Fitting a minibinder to a peptidoglycan domain protein

This site asks a binder to handle two kinds of chemistry at once. One part offers aromatic rings, aliphatic side chains and exposed backbone, while another is lined with arginines and lysines. A binder has to cover the greasy surface without stranding polar groups or paying too much for like charges that meet.

The target is a peptidoglycan domain protein, possibly a single domain of it: MANHKELIPKILKWEGGFVWNKNDKGGATNSGVTLTTFRSVYGRNKTVNDLKKMTQEQWEYIFKTRYWDKWNGDSIDNQAIADFVIDWYWHSGIYGIKYPQQILGVEADGIVGKKTLAAINNHPFPEELFKALWERRKKQFDNIIKNNPKQKVFYKGWMNRIQDFKYE

The starting design is a helical minibinder of 78 residues: VLTFDESDYGSPDASRYRAFIDLAILARSGGDEEFLAEAQDIYERLREAEDRDDDEAFDRLIERAERAEAELRARRAQ

The two are predicted to dock like this:
Amino acid sequence: MANHKELIPKILKWEGGFVWNKNDKGGATNSGVTLTTFRSVYGRNKTVNDLKKMTQEQWEYIFKTRYWDKWNGDSIDNQAIADFVIDWYWHSGIYGIKYPQQILGVEADGIVGKKTLAAINNHPFPEELFKALWERRKKQFDNIIKNNPKQKVFYKGWMNRIQDFKYE
Amino acid sequence: VLTFDESDYGSPDASRYRAFIDLAILARSGGDEEFLAEAQDIYERLREAEDRDDDEAFDRLIERAERAEAELRARRAQ
């Protein structure tokens, strides 16, 4: 069974710490958590300073409850596949569920149910599954750049991120 | 009809719109008219809040989107 604690350092490696560009409509973030998300978990009275002081325990709770658990990561047998698809969900939102579902040949409804989990856990070629998932994620990046060429400045960072995930 | 164009918001980097995007995509994949209408209303109000730089209204709309997504997920799990 996959363990969310193994994914945490892999995600945090790529997240910048506290960032607040007051001219940026994205607002303040800390380690990939926006102030909006922080407030939705810990209360509307939370300030930018509270976000800046977010503890690792607070970050891990958000990651576990909003991302790992929505992917049902505890029910995935293969750690490398769990790490990859859940980092994808963290990084790209619901496409990190729908695109894996397309690769698995199940209904791509964005909801991780028994059919999605069975398709992963019973897959006869898990290393080939990992490679197919990896290539689909790369295709998503290529399509983003195609549709919005200004995003090309981020492509190297996106590719470095996904290249860090190995089937082991 | 939901007029949201996801290609304008498809970057993997952190986005204020992420919770809304997730709701919109989920509602479209199921064809759920109630949640498509909810997503459209949220989208229109998000654009209005952004145009007037109303961060408090924007954050409340994102929380509304998060609740709607959670409700939709709960209904489909039944």

Every structure and binding outcome here is a computational estimate, and none has been measured. Each mutant is made from the best design so far and compared with it.

Mutant 1 changes arginine 18 to serine and glutamate 66 to aspartate. In helix 2 of the binder, Arg18 hydrogen bonds to the backbone of target His91 and rests against Ser92 and Gly93. In helix 4, Glu66 forms a salt bridge with the target's Arg66. The result is a large predicted loss, and the pair is dropped. The mutant cannot be placed reliably on the target. Both new side chains are shorter and may fall short of their partners, though their effects cannot be separated.

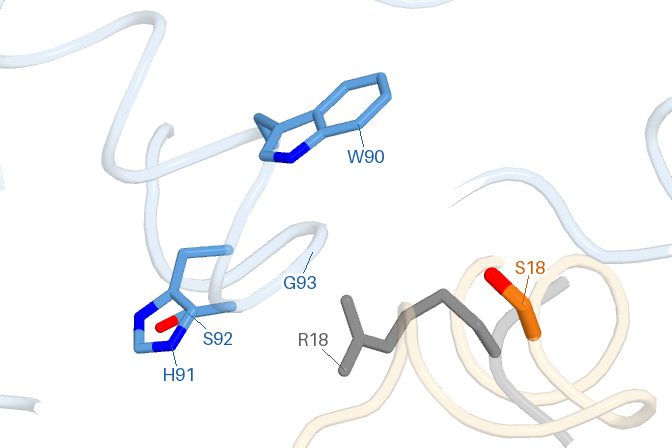
Arginine 18 to serine beside target Trp90, His91, Ser92 and Gly93, with the old side chain gray, the new one orange and target residues blue. These views use one predicted model apiece and draw its polar contacts as dashes; the text goes by what most predictions agree on, which may be fewer bonds.

Mutant 2 takes proline 12 to leucine and glutamate 63 to alanine. Pro12, in a binder loop, lies against target His91 and Trp158, while Glu63 in helix 4 pairs with target Arg44. Predicted affinity decreases, so the starting design stays. Leu12 keeps proline's neighbours and adds target Ser92, Phe141 and Ile144, but Ala63 holds nothing, and binder Ser11 loses its hydrogen bond to target Gln151. The extra packing may not repay the missing salt bridge, or the loop may depend on proline's rigidity.

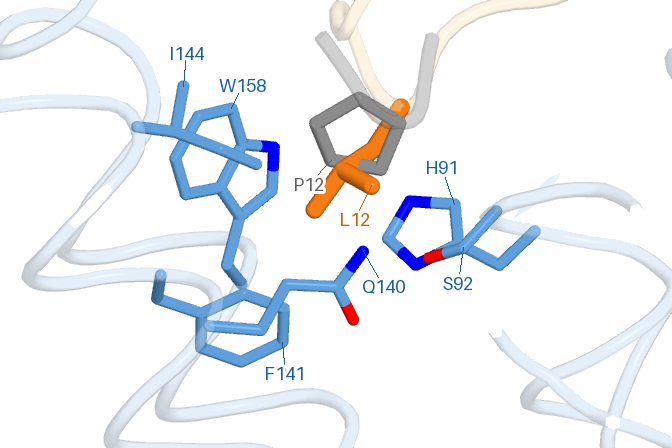
Proline 12 to leucine, with target His91, Ser92, Gln140, Phe141, Ile144 and Trp158.

Mutant 3 changes aspartate 13 to arginine in helix 2, where the aspartate only grazes target Phe154 and Trp158. This is predicted to be helpful, and it becomes the best design so far. Arg13 itself finds no lasting partner. Instead, binder Glu6 trades its hydrogen bond with target Tyr95 for one with Tyr99 and settles against Gln140, while some contacts of binder Ser11 and Pro12 go. The benefit may come from reseating this end of the binder, since no direct contact explains it.

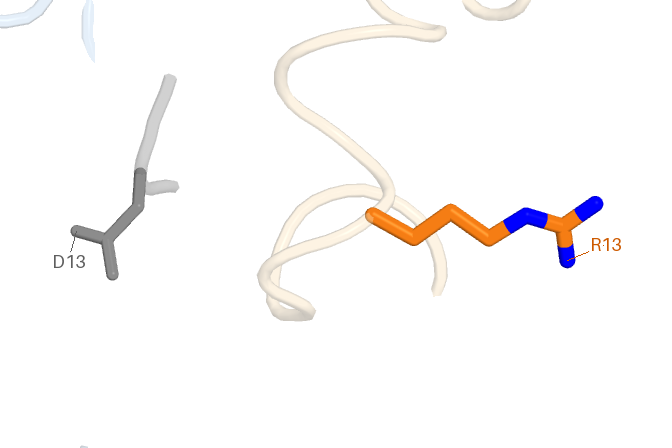
Aspartate 13 to arginine, with the old binder laid onto the new pose and no target residue near enough to draw.

Mutant 4 combines arginine 16 to glutamine with glutamate 66 to tryptophan. Arg16 in helix 2 hydrogen bonds to the backbone of target Lys25 and touches Gly26, and Glu66 engages target Ser40 and Arg66. Predicted affinity is about unchanged, and neither substitution is kept. Gln16 just brushes Gly26, while Trp66 lies against the target's Arg66. An aromatic ring can sit well on an arginine and may stand in for the salt bridge. This tolerance points tentatively to Arg18 as the costlier loss in mutant 1.

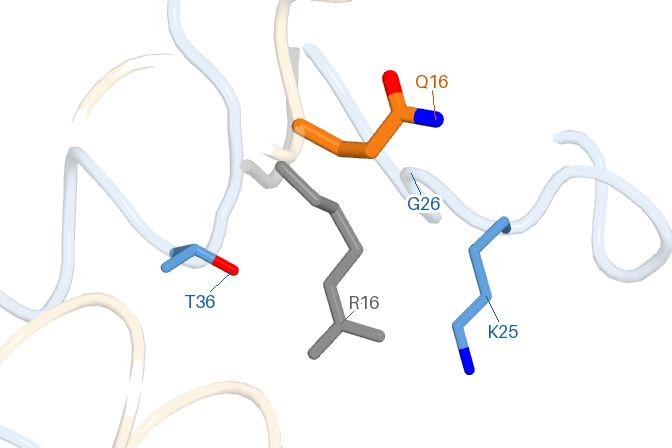
Arginine 16 to glutamine, with target Lys25, Gly26 and Thr36.

Mutant 5 changes isoleucine 62 to threonine. The isoleucine sits in helix 4, against target Thr36. The predicted effect is strongly negative, and isoleucine stays. Thr62 still meets Thr36, but farther away binder Glu6 and Ser7 lose contacts with target Gln140, Ile144 and Gln151. A smaller, more polar side chain probably covers Thr36 less well, although the local contacts hardly account for so large a drop.

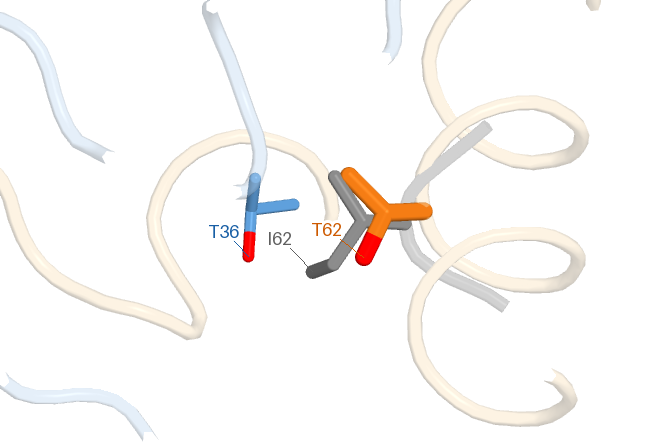
Isoleucine 62 to threonine, next to target Thr36.

Mutant 6 takes aspartate 5 to isoleucine and isoleucine 62 to phenylalanine. Asp5, in a binder loop, skims target Tyr95, and Ile62 rests on Thr36. The pair is predicted to be harmless but brings no advantage, so it is set aside. Ile5 now packs against Tyr95, and Phe62 spreads over target Thr36, Thr37 and Ser40, while binder Glu6 leaves Tyr95 and Tyr99 for Asn147 and Gln151. Together with mutant 5, this suggests that position 62 accepts added hydrophobic bulk more readily than a small polar group.

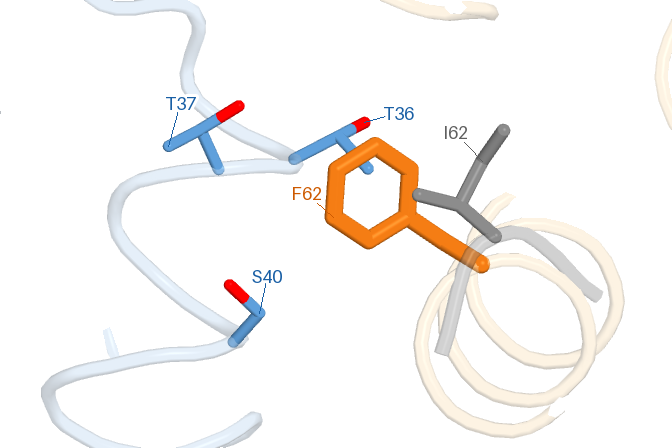
Isoleucine 62 to phenylalanine, with target Thr36, Thr37 and Ser40.

Mutant 7 changes isoleucine 25 to methionine in helix 2, where the isoleucine nestles against target Ile94 and Tyr95. Predicted affinity decreases sharply, and the substitution is discarded. Met25 touches the same residues, but binder Tyr9 loses its hydrogen bond to the Ile94 backbone, and binder Arg28 loses its bond to Tyr95. A longer, more flexible side chain may disturb the spacing that these neighbours need, even though it is also hydrophobic.

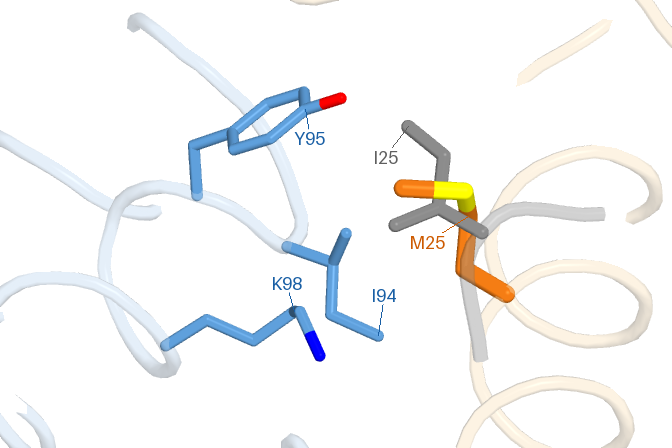
Isoleucine 25 to methionine, with target Ile94, Tyr95 and Lys98.

Mutant 8 takes serine 29 to threonine. Farther along helix 2, this serine hydrogen bonds to target Lys98. There is a predicted gain, and Thr29 joins Arg13 in the best design so far. Threonine keeps the bond and also packs against Lys98 and Asp109, while binder Arg16 picks up a hydrogen bond to target Thr36. The added methyl group probably fills a little space without giving up the useful hydroxyl.

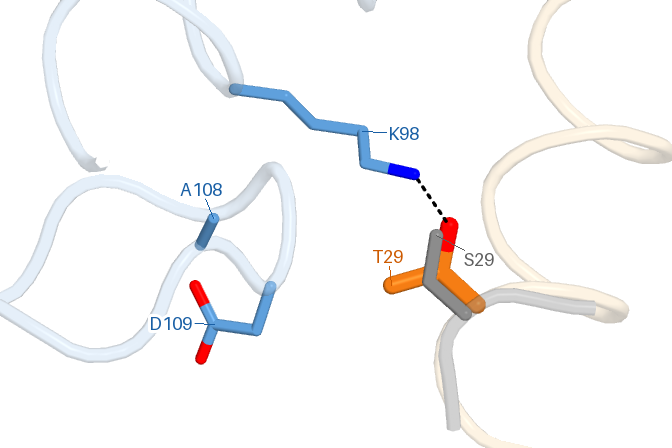
Serine 29 to threonine, with target Lys98, Ala108 and Asp109.

Mutant 9 changes glutamate 56 to aspartate, at a helix 4 position with no persistent target contact. The predicted effect is neutral, and glutamate is retained. Asp56 likewise has no partner. Shortening a side chain off the interface while keeping its charge presumably gives the target little to notice.

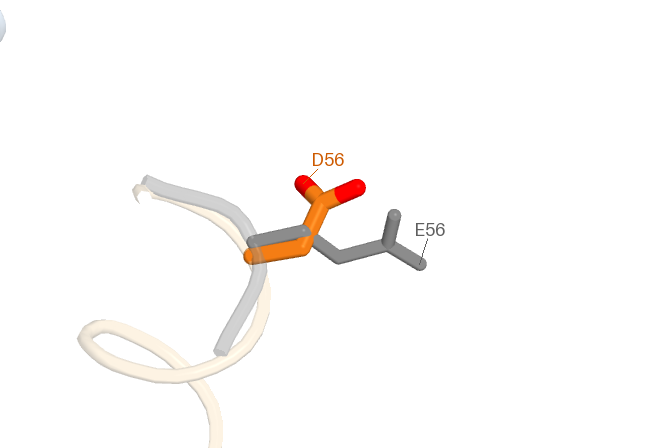
Glutamate 56 to aspartate, with no target residue close enough to be drawn.

Mutant 10 pairs glycine 10 to valine with arginine 28 to glutamine. Gly10 in helix 1 has no stable hold on the target, while Arg28 in helix 2 hydrogen bonds to target Tyr95. Predicted affinity increases, and both substitutions are carried forward. Val10 packs against target Ile144 and Trp158, whereas Gln28 has no regular contact. Covering that hydrophobic patch is a plausible explanation, but removing a positive charge near target Lys98 could also help, and neither substitution is tested alone.

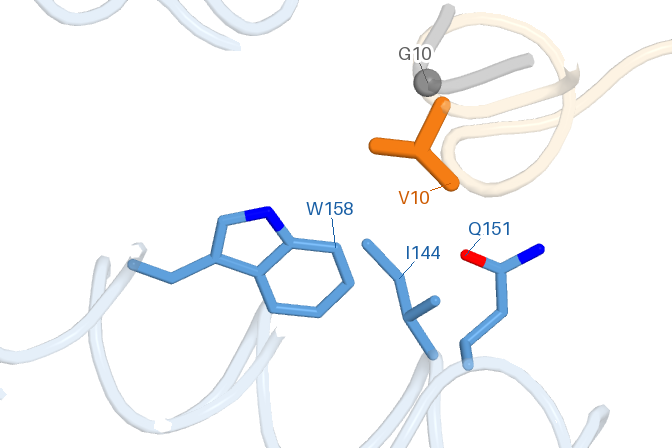
Glycine 10 to valine, with target Ile144, Gln151 and Trp158.

Mutant 11 changes leucine 26 to glutamate. From helix 2, the leucine leans on target Ile94 and Gly110. This is predicted to be very harmful, so leucine remains. No dependable binding pose emerges. Glutamate would press a charge against nonpolar surface near target Asp109, and the cost of stripping its water is a likely problem.

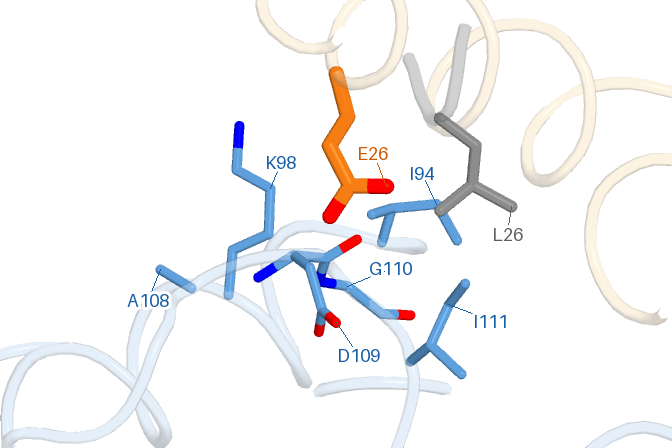
Leucine 26 to glutamate, with the mutant laid onto the earlier design's pose beside target Ile94, Lys98, Ala108, Asp109, Gly110 and Ile111.

Mutant 12 takes tyrosine 9 to arginine and serine 15 to asparagine. Tyr9 in helix 1 lies across target Ser92, Gly93 and Tyr95 and hydrogen bonds to the Ile94 backbone. Ser15 in helix 2 only brushes target Thr34. A large predicted loss follows, and neither is adopted. The model cannot settle on a placement for the binder. Tyr9 had far more to lose, making it the likelier cause, since arginine cannot reproduce a ring tipped with a hydroxyl.

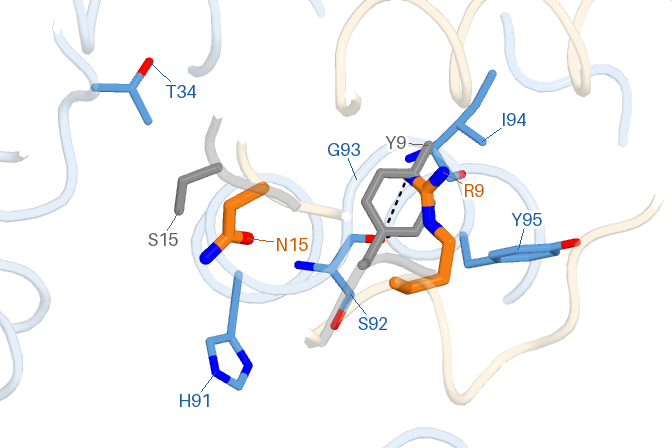
Tyrosine 9 to arginine and serine 15 to asparagine, with target Thr34, His91, Ser92, Gly93, Ile94 and Tyr95.

Mutant 13 changes aspartate 22 to tryptophan in helix 2, where the aspartate sits against target Ile94. Predicted affinity falls steeply, and aspartate is kept. The complex no longer has a trustworthy pose. A hydrophobic neighbour might seem to invite tryptophan, but there is probably too little room where the helix lies so close to the target.

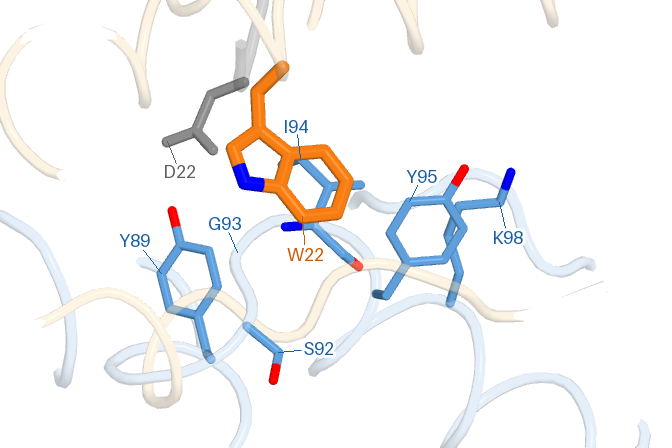
Aspartate 22 to tryptophan, with the mutant laid onto the earlier design's pose beside target Tyr89, Ser92, Gly93, Ile94, Tyr95 and Lys98.

Mutant 14 combines tyrosine 9 to phenylalanine with arginine 16 to glutamine. Tyr9 supplies its ring packing and its bond to the target's Ile94 backbone, while Arg16 touches target Gly26 and bonds to Thr36. The predicted effect is heavily negative, and the pair is rejected. Phe9 preserves the packing but cannot hydrogen bond, and Gln16 bonds to the Gly26 backbone instead of Thr36. Because Gln16 was tolerated in mutant 4, albeit in a different setting, suspicion falls on the missing hydroxyl.

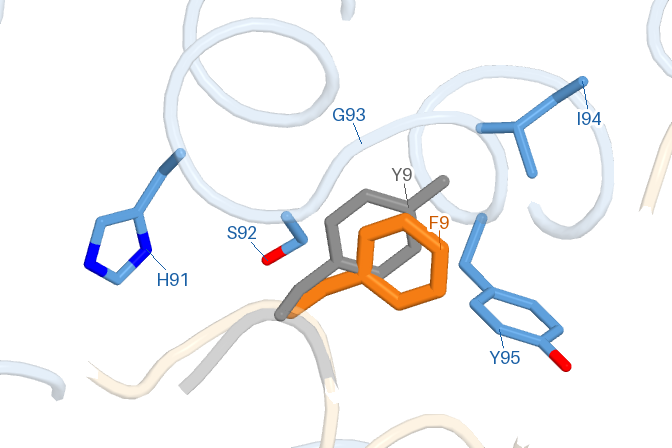
Tyrosine 9 to phenylalanine, with target His91, Ser92, Gly93, Ile94 and Tyr95.

Mutant 15 takes aspartate 5 to valine and tyrosine 9 to phenylalanine. Asp5 lies at the fringe of target Tyr95, and Tyr9 contacts the stretch from Ser92 to Tyr95. The combination is predicted to be very harmful and goes no further. Val5 remains peripheral, Phe9 loses both the backbone bond and the Tyr95 contact, and binder Leu26 slips off Ile94. Phe9 has now accompanied a large predicted loss with different partners, which strengthens the case for the hydroxyl without isolating it.

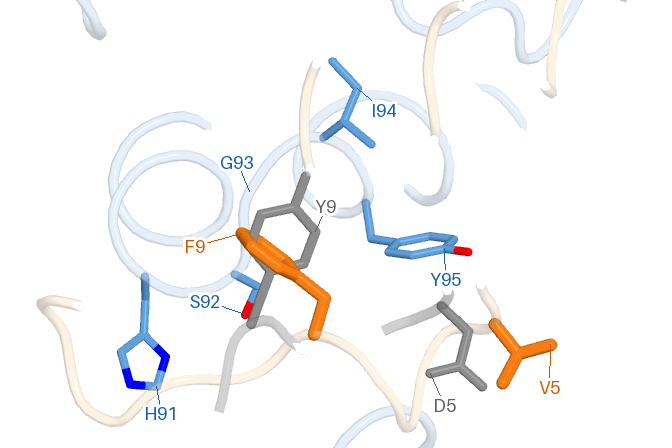
Tyrosine 9 to phenylalanine and aspartate 5 to valine, with target His91, Ser92, Gly93, Ile94 and Tyr95.

Mutant 16 changes arginine 16 to asparagine, replacing the side chain that touches target Gly26 and hydrogen bonds to Thr36. It is predicted to be harmless, with no clear benefit, so arginine stays. Asn16 makes only glancing contact with target Asp24, Gly26 and Thr34. The arginine's hydrogen bond therefore seems dispensable, which again points to position 9 in mutant 14.

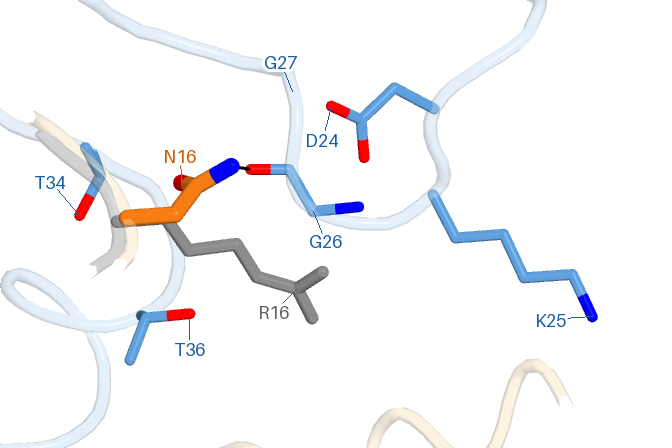
Arginine 16 to asparagine, with target Asp24, Lys25, Gly26, Gly27, Thr34 and Thr36.

The best design overall is mutant 10, which carries glycine 10 to valine, aspartate 13 to arginine, arginine 28 to glutamine and serine 29 to threonine. It shows a large predicted gain over the start, and its interface is modelled with confidence.

Its sequence is: VLTFDESDYVSPRASRYRAFIDLAILAQTGGDEEFLAEAQDIYERLREAEDRDDDEAFDRLIERAERAEAELRARRAQ

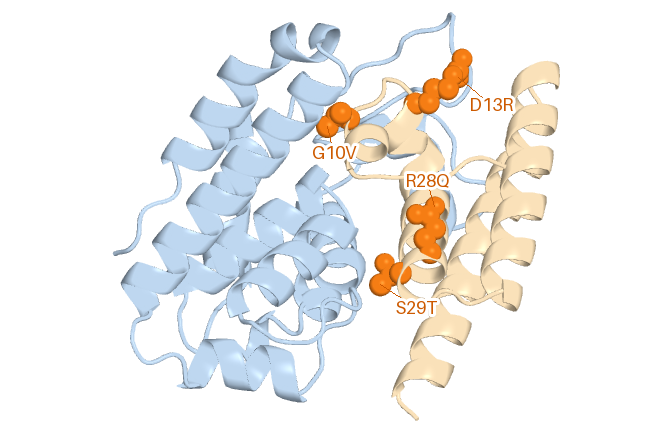
The final complex, with the target pale blue, the binder pale orange and the side chains that differ from the start as orange spheres.

The predictions favor a close fit around the target stretch from Ser92 to Tyr95. On the binder, that means tyrosine at 9 for both ring and hydroxyl, a compact residue at 22, branched isoleucine at 25 and hydrophobic leucine at 26. Threonine at 29 suits target Lys98, and arginine at 13 helps without a steady contact. Valine at 10 over target Ile144 and Trp158, and arginine at 18 reaching the target backbone, also appear useful, though each was changed only as part of a pair.

Along helix 4, the predictions favor a sizeable hydrophobic residue at 62 against target Thr36. The acids at binder positions 59, 63 and 66 meet target Arg39, Arg44 and Arg66, but their individual worth is unsettled. Binder positions 16 and 56 look more forgiving. The changes to avoid are removing the hydroxyl at 9, adding bulk at 22, swapping in methionine at 25, burying a charge at 26 and putting a small polar side chain at 62.